Engineer: How does a binder cover a β-sheet surface that mixes aromatic rings and small hydroxyl groups with acidic side chains? The target is a Streptococcus IPExxxVDY family protein, and the design is a 77-residue minibinder.

Target: MLGIELRIAINELVVIDRLLKLLDTSHQIDHSHFFYRNVDMDYSETINWKEYFSTPATGYLHLKRIFLGEYIEDAIIIISGNEDKVDFIIEFQAESLTNKEIKNIKNFILESDMSISDKDIEVFYEEY

Starting binder: MKTMDKYTFKDGGNKIDLYIIRFYDENGKLVKVFVVARYFSADGDFFSLAEEIPADPGADERIPKFLERFLRRLRRR

The two are predicted to dock like this:
Amino acid sequence: MLGIELRIAINELVVIDRLLKLLDTSHQIDHSHFFYRNVDMDYSETINWKEYFSTPATGYLHLKRIFLGEYIEDAIIIISGNEDKVDFIIEFQAESLTNKEIKNIKNFILESDMSISDKDIEVFYEEY
Amino acid sequence: MKTMDKYTFKDGGNKIDLYIIRFYDENGKLVKVFVVARYFSADGDFFSLAEEIPADPGADERIPKFLERFLRRLRRR
């Protein structure tokens, strides 16, 4: 089974909440782990991202579905970083993707008016 | 109830921290495991992945497999 990971470099922390809204994550969070200073917490809409990433931190969301131009079930979002850089990572399972399908997913994110450029998005394939 | 174990692996100024967090119900039965791997390079780069592992007989084998996936991802950066 082939998995896909989209890694988005976050240039402004406000983009994190905008991405969560774009992906239609509200009411879809099944499990969450927001690891901060050796304490595991649940996701909260009131998280202060500047404080959260003032030290190395790793957040994890398991979502029943997300929207990437179409609905994708059983997706994982990892938000991790430090003061210098933050990555927003989307993982989901796919049988195969054509170049057109990958381009559509990237365009959905790029067209969202969040100051994300193509160079900020990396795509990885994982067999598992 | 939760427990946490931390393991640190160092090589040439690079570091990987591995956190294993185990979740137990009120009867002391393991419910799930959450694993976090964090890479700190000598020149200040950072990379992290995490995985939630359900508590079943194969859970112990999934932690090494998670590390293998983490190292593959790290190598491809």

Analyst: Every structure and binding outcome here is computed, not measured. Each round makes substitutions in the parent, the best binder so far.

Engineer: Binder Arg38 lies against target Phe35 and Ala57, and both it and binder Ser48 hydrogen-bond to target Thr58. Would R38M/S48V be a stronger or weaker candidate?

Analyst: Neither; it is predicted to be equivalent, so the parent stays. Met38 contacts target Phe35, Pro56 and Ala57, and Val48 meets target Thr58 and Ser80. Nonpolar contact may offset the lost hydrogen bonds.

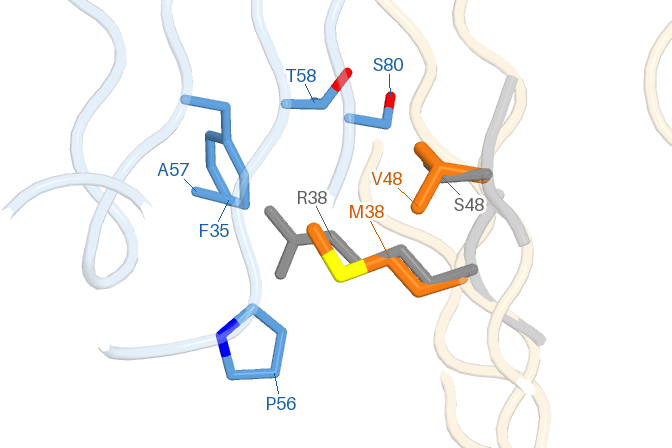
R38M/S48V, with old side chains gray, new ones orange, and target Phe35, Pro56, Ala57, Thr58 and Ser80 blue. Throughout, dashed lines are the polar contacts of just the one model drawn; the discussion ignores those that don't recur across predictions.

Engineer: Does R38K/R76Q improve affinity? It changes that same arginine, plus Arg76 on the binder's helix, which rests on target Phe124.

Analyst: No, predicted affinity is steady. Lys38 hydrogen-bonds to the backbone of target Pro56, and Gln76 keeps the Phe124 contact. Neither arginine seems essential, though both stay.

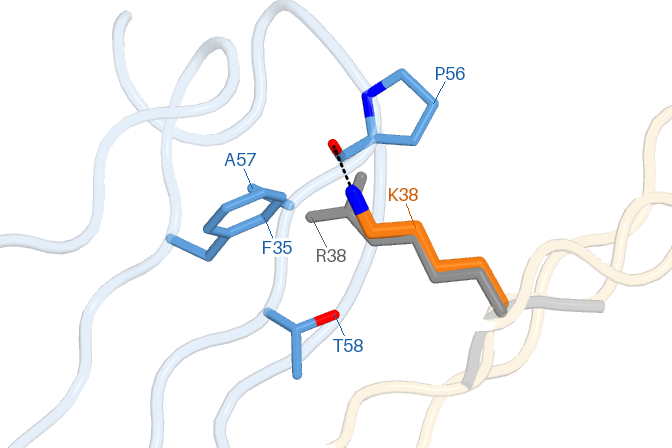
R38K beside target Phe35, Pro56 and Thr58.

Engineer: Binder Arg72 and Arg73 pair with target Glu126, and Arg73 also meets target Glu5 and Phe124. Does R72K/R73V have improved binding?

Analyst: No, modelled binding is on a par. Lys72 keeps its salt bridge, while Val73 only grazes Glu5. Binder Arg76 now pairs with Glu5, perhaps compensating.

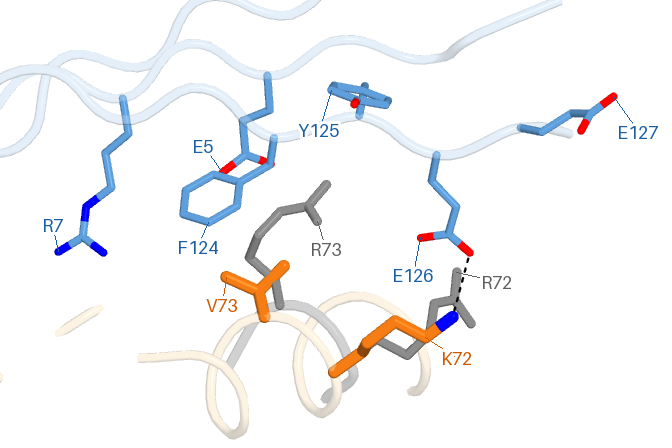
R72K/R73V near target Glu5, Phe124 and Glu126.

Engineer: R72A/R76D replaces the parent's arginines contacting target Glu126 and Phe124, respectively. Does it bind more tightly?

Analyst: No, far less tightly in the prediction. No reliable pose emerges, so new contacts are unknown. Removing positive charge and adding an acid near target glutamates is a plausible cause.

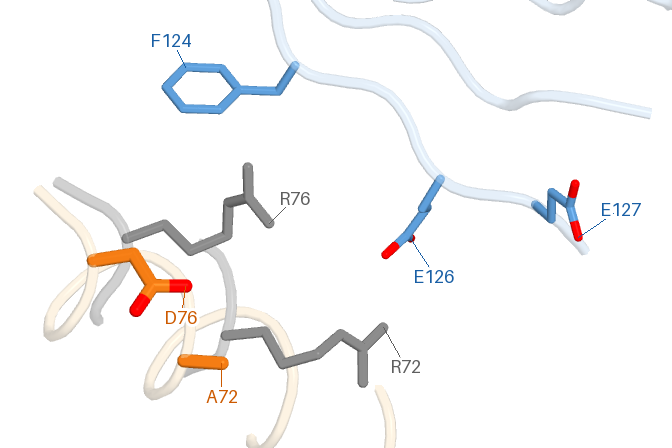
R72A/R76D with target Phe124, Glu126 and Glu127.

Engineer: Binder Lys32 brushes target His31 and His33, while binder Leu49 skims a patch including target Ile78 and Glu91. Does K32L/L49S bind more tightly or more loosely?

Analyst: More tightly, by prediction, and it becomes the parent. Both new residues still make only marginal contact. Binder Glu52 settles against His33, but binder Arg69 loses its bridge to Glu91, so the contacts leave the gain unexplained.

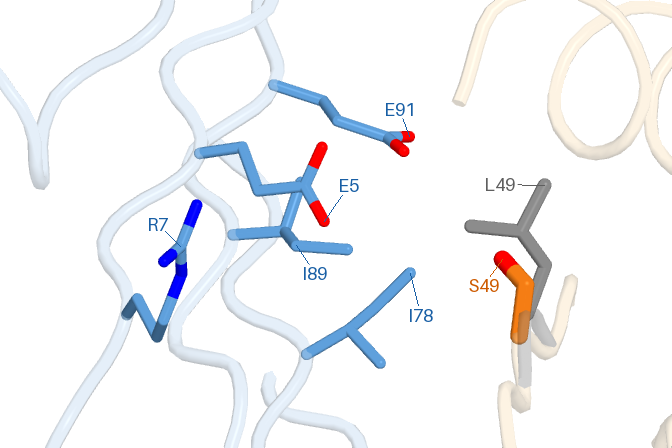
L49S near target Ile78, Ile89 and Glu91.

Engineer: On the binder's fourth strand, Phe46 covers target Pro56, Gly81 and Asn82, and Phe47 touches target Ile89. Is F46V/F47H an improvement?

Analyst: No, a large predicted regression. Val46 hardly reaches target Asn82 and Asp87, and His47 only skims target Arg7 and Asp87. Lost packing is the likely cost, though the two effects cannot be separated.

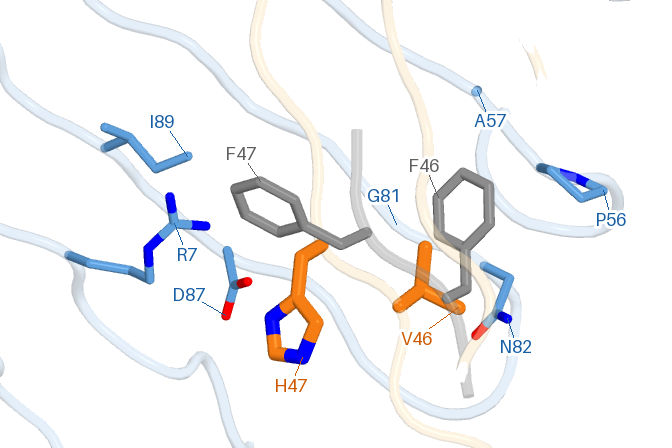
F46V/F47H with target Pro56, Gly81, Asn82 and Ile89.

Engineer: Binder Phe34 sits against target His33 and Tyr60. Would F34L be stronger or weaker?

Analyst: Neither; it looks equivalent in the model, and Phe34 stays. Leu34 keeps His33 but loses Tyr60, suggesting that the ring is dispensable.

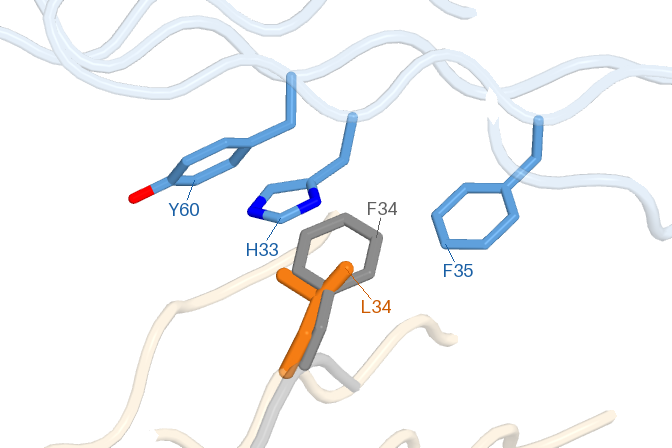
F34L beside target His33, Phe35 and Tyr60.

Engineer: Binder Glu51 makes only glancing contact with target Tyr60. Does E51R improve affinity?

Analyst: Yes, predicted affinity improves, and the substitution is carried forward. Arg51 lies on target Ile76, pairs with target Glu91 and hydrogen-bonds to target Tyr128. Reversing the charge probably suits this acidic neighborhood.

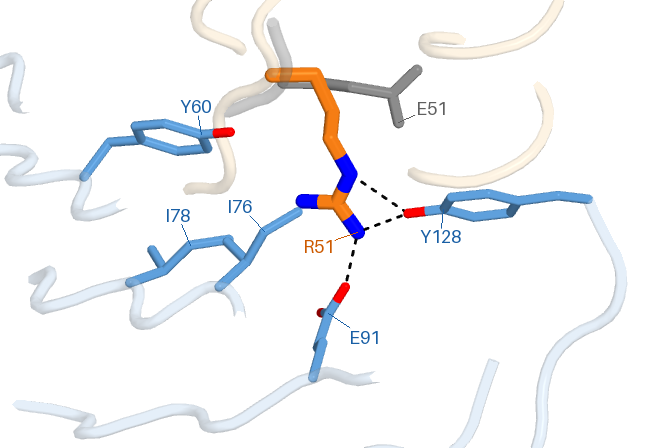
E51R among target Ile76, Glu91 and Tyr128.

Engineer: Binder Leu32 grazes target His33, and binder Asp45 forms a salt bridge with target Lys85. Is binding improved with L32E/D45S?

Analyst: No, computed binding declines. Glu32 gains a hydrogen bond to His33, but Ser45 has no lasting contact. The lost salt bridge may outweigh the new bond, although neither substitution is tested alone.

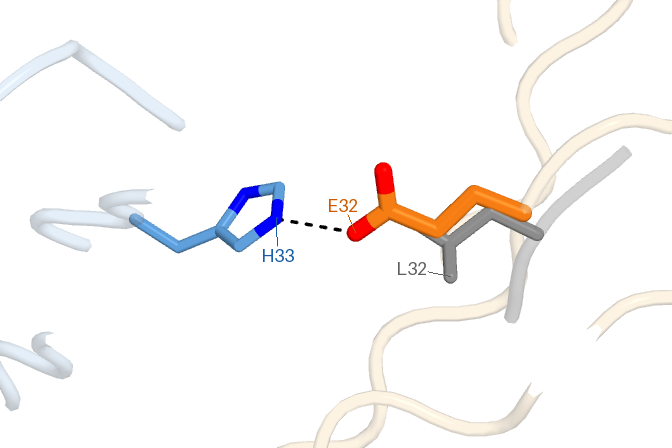
L32E beside target His33.

Engineer: Binder Arg73 now bridges target Glu5 and Glu122 and leans on target Phe124. Does R73E bind more tightly than the parent?

Analyst: No, it is predicted to bind less tightly. Glu73 sits near target Glu91 and Glu126. Since valine is tolerated in an earlier pair, repulsion seems a likelier cause than simply losing arginine.

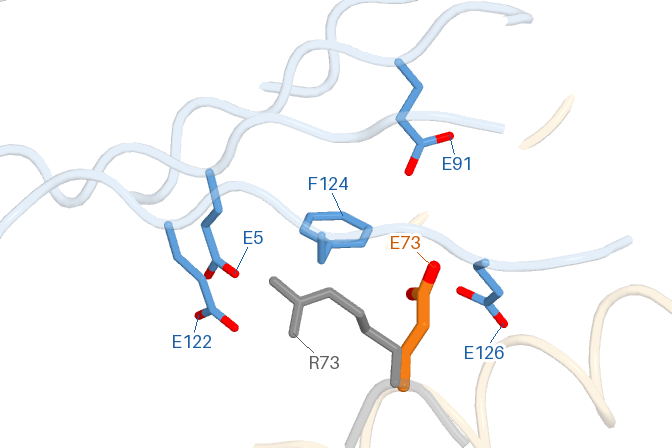
R73E among target Glu5, Glu91, Glu122 and Glu126.

Engineer: Binder Phe23 touches target His33, and binder Arg38 still meets target Phe35, Ala57 and Thr58. Is F23Y/R38Q tighter or looser?

Analyst: Tighter in the model, making it the new parent. Tyr23 keeps His33 and adds a hydrogen bond to target Asp40, while Gln38 preserves the one to Thr58. Binder Phe34 also reaches Asp40. The added hydroxyl may help, but the credit belongs to the pair.

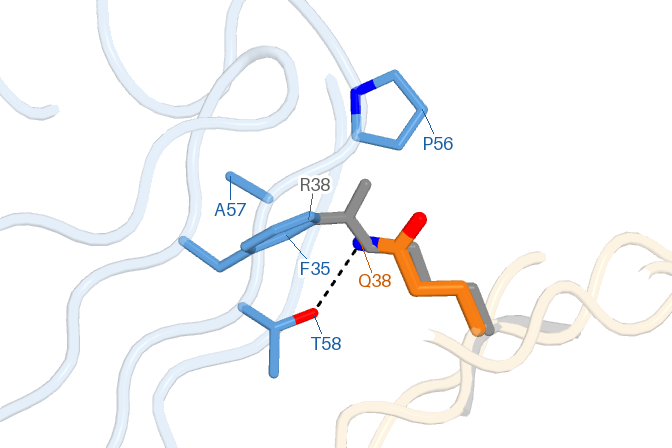
R38Q near target Phe35, Ala57 and Thr58.

Engineer: Binder Ile21 rests on target Phe35 and Asp40. Does I21L represent an improvement?

Analyst: No; predicted binding is neither better nor worse, and Ile21 stays. Leu21 touches the same residues, so either hydrophobic shape appears to fit.

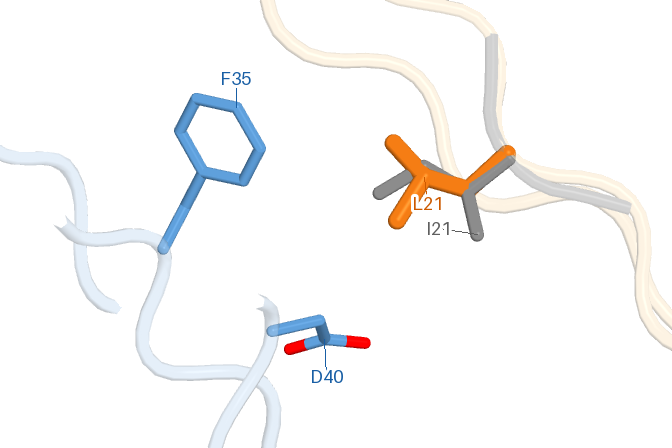
I21L beside target Phe35 and Asp40.

Engineer: Binder Gln38 hydrogen-bonds to target Thr58, and binder Ala50 lies against target Tyr60. Would Q38Y/A50M be stronger or weaker?

Analyst: Much weaker, the prediction suggests. Tyr38 touches Thr58 without the hydrogen bond, and Met50 spreads over target Thr58, Gly59 and Tyr60. Binder Met4, Phe34 and Val36 lose contacts, so the added bulk may push the sheets apart.

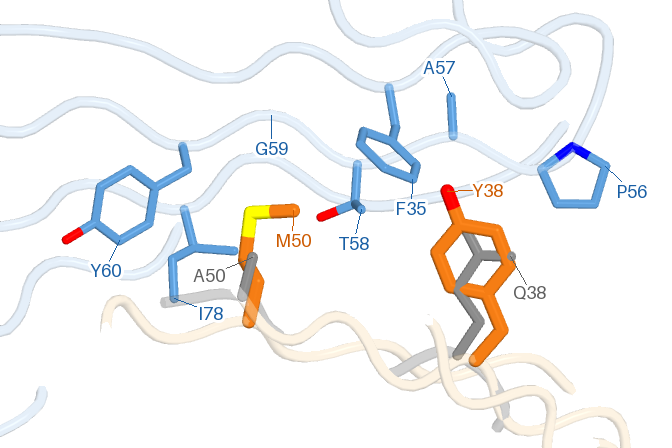
Q38Y/A50M with target Thr58, Gly59 and Tyr60.

Engineer: Binder Lys2 scarcely reaches target Asp40, while binder Arg51 contacts target Ile76, Glu91 and Glu126. Does K2V/R51N improve affinity?

Analyst: No, expected affinity is steady, and the parent stays. Val2 has no stable contact, and Asn51 merely brushes target Tyr60 and Ile76. The salt bridges seem dispensable, so E51R may help mainly by removing an acid.

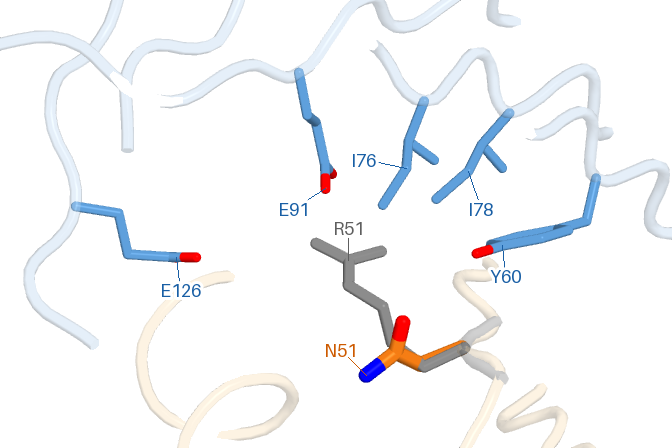
R51N near target Ile76, Glu91 and Glu126.

Engineer: Binder Tyr23 meets target His33 and Asp40, and binder Ser48 hydrogen-bonds to target Thr58 and Ser80. Does Y23E/S48M show improved binding?

Analyst: No, modelled binding declines sharply. Glu23 puts negative charge beside Asp40, and Met48 touches target Ala57 and Thr58 but loses the hydrogen bonds, including a backbone one. Given valine's earlier tolerance at 48, repulsion and crowding are plausible causes.

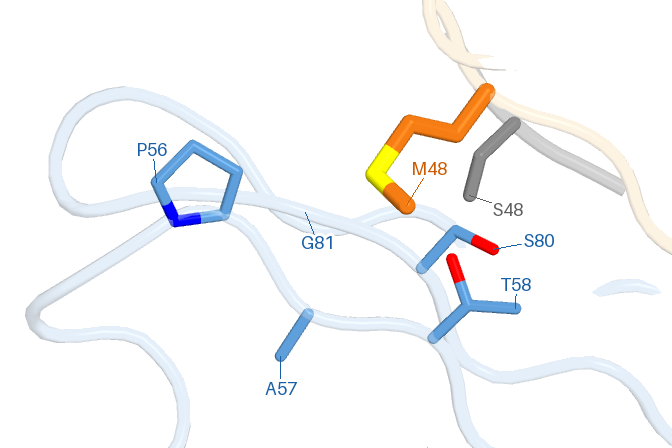
S48M among target Ala57, Thr58 and Ser80.

Engineer: Binder Phe46 covers target Pro56, Gly81 and Asn82 and makes a backbone hydrogen bond to target Lys85. Does F46I bind more tightly?

Analyst: No, less tightly, as computed. Ile46 reaches the same patch but loses the backbone bond, and binder Phe47 leaves target Ile89. A flat ring may seat this strand better than a β-branched side chain.

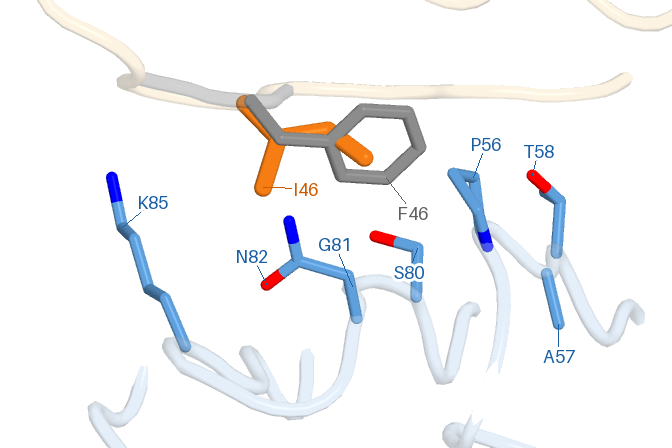
F46I with target Pro56, Gly81, Asn82 and Lys85.

Engineer: Q38G removes the side chain bonded to target Thr58. Is binding tighter or looser?

Analyst: Far looser in the prediction. Gly38 makes no persistent contact, and binder Phe46 loses its backbone bond to target Lys85. Since methionine and lysine are tolerated here, an empty space or a more flexible strand probably matters more than the Thr58 bond.

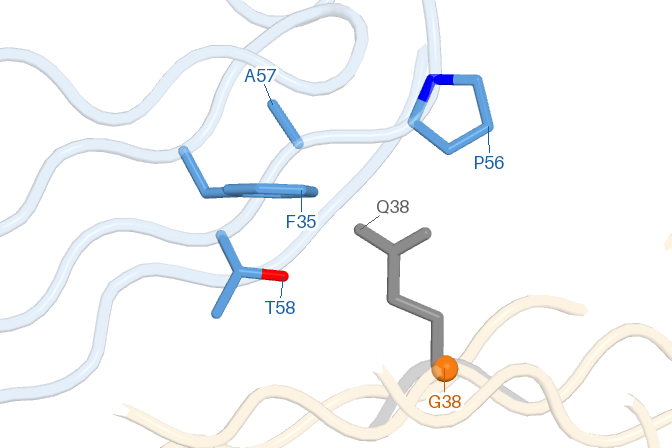
Q38G near target Phe35, Pro56 and Thr58.

Engineer: Binder Ile21 contacts target Phe35 and Asp40, and binder Phe34 contacts target His33, Asp40 and Tyr60. Is I21R/F34H an improvement?

Analyst: No, a predicted regression. Arg21 and His34 both lose Asp40 while keeping their other partners, and binder Tyr19 and Val36 lose Phe35. More polar side chains may unsettle this hydrophobic cluster.

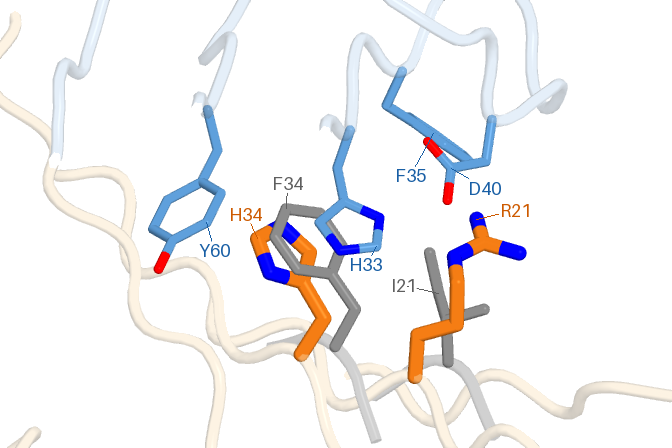
I21R/F34H beside target His33, Phe35, Asp40 and Tyr60.

Engineer: Which design is best overall?

Analyst: The one carrying F23Y/K32L/R38Q/L49S/E51R. It has a confidently modelled interface and is predicted to bind far better than the start.

Final binder: MKTMDKYTFKDGGNKIDLYIIRYYDENGKLVLVFVVAQYFSADGDFFSSAREIPADPGADERIPKFLERFLRRLRRR

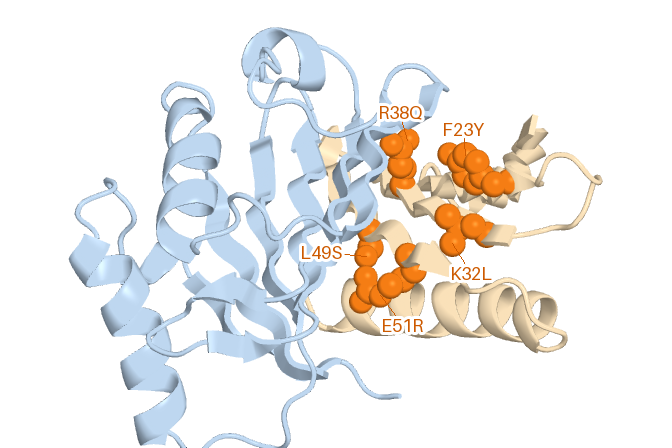
The final complex, with the target pale blue, the binder pale orange and side chains that differ from the start as orange spheres.

Engineer: What does this target want from a binder?

Analyst: The predictions favor hydrophobic side chains at binder positions 21 and 34 over target Phe35 and His33, with Tyr23 reaching target Asp40. Position 38 needs a side chain, with glutamine, arginine, lysine and methionine all accommodated. On the fourth strand, they favor Phe46 against target Pro56, Gly81 and Asn82. Paired substitutions also support keeping Phe47, small residues at 48 and 50, and Asp45 opposite target Lys85.

Near the target's glutamates, binder positions 51 and 73 can be neutral or positive. The predictions argue against acids there, and less certainly at 23 and 76. They also disfavor glycine at 38, β-branched residues at 46, and added bulk at 38 and 50 together.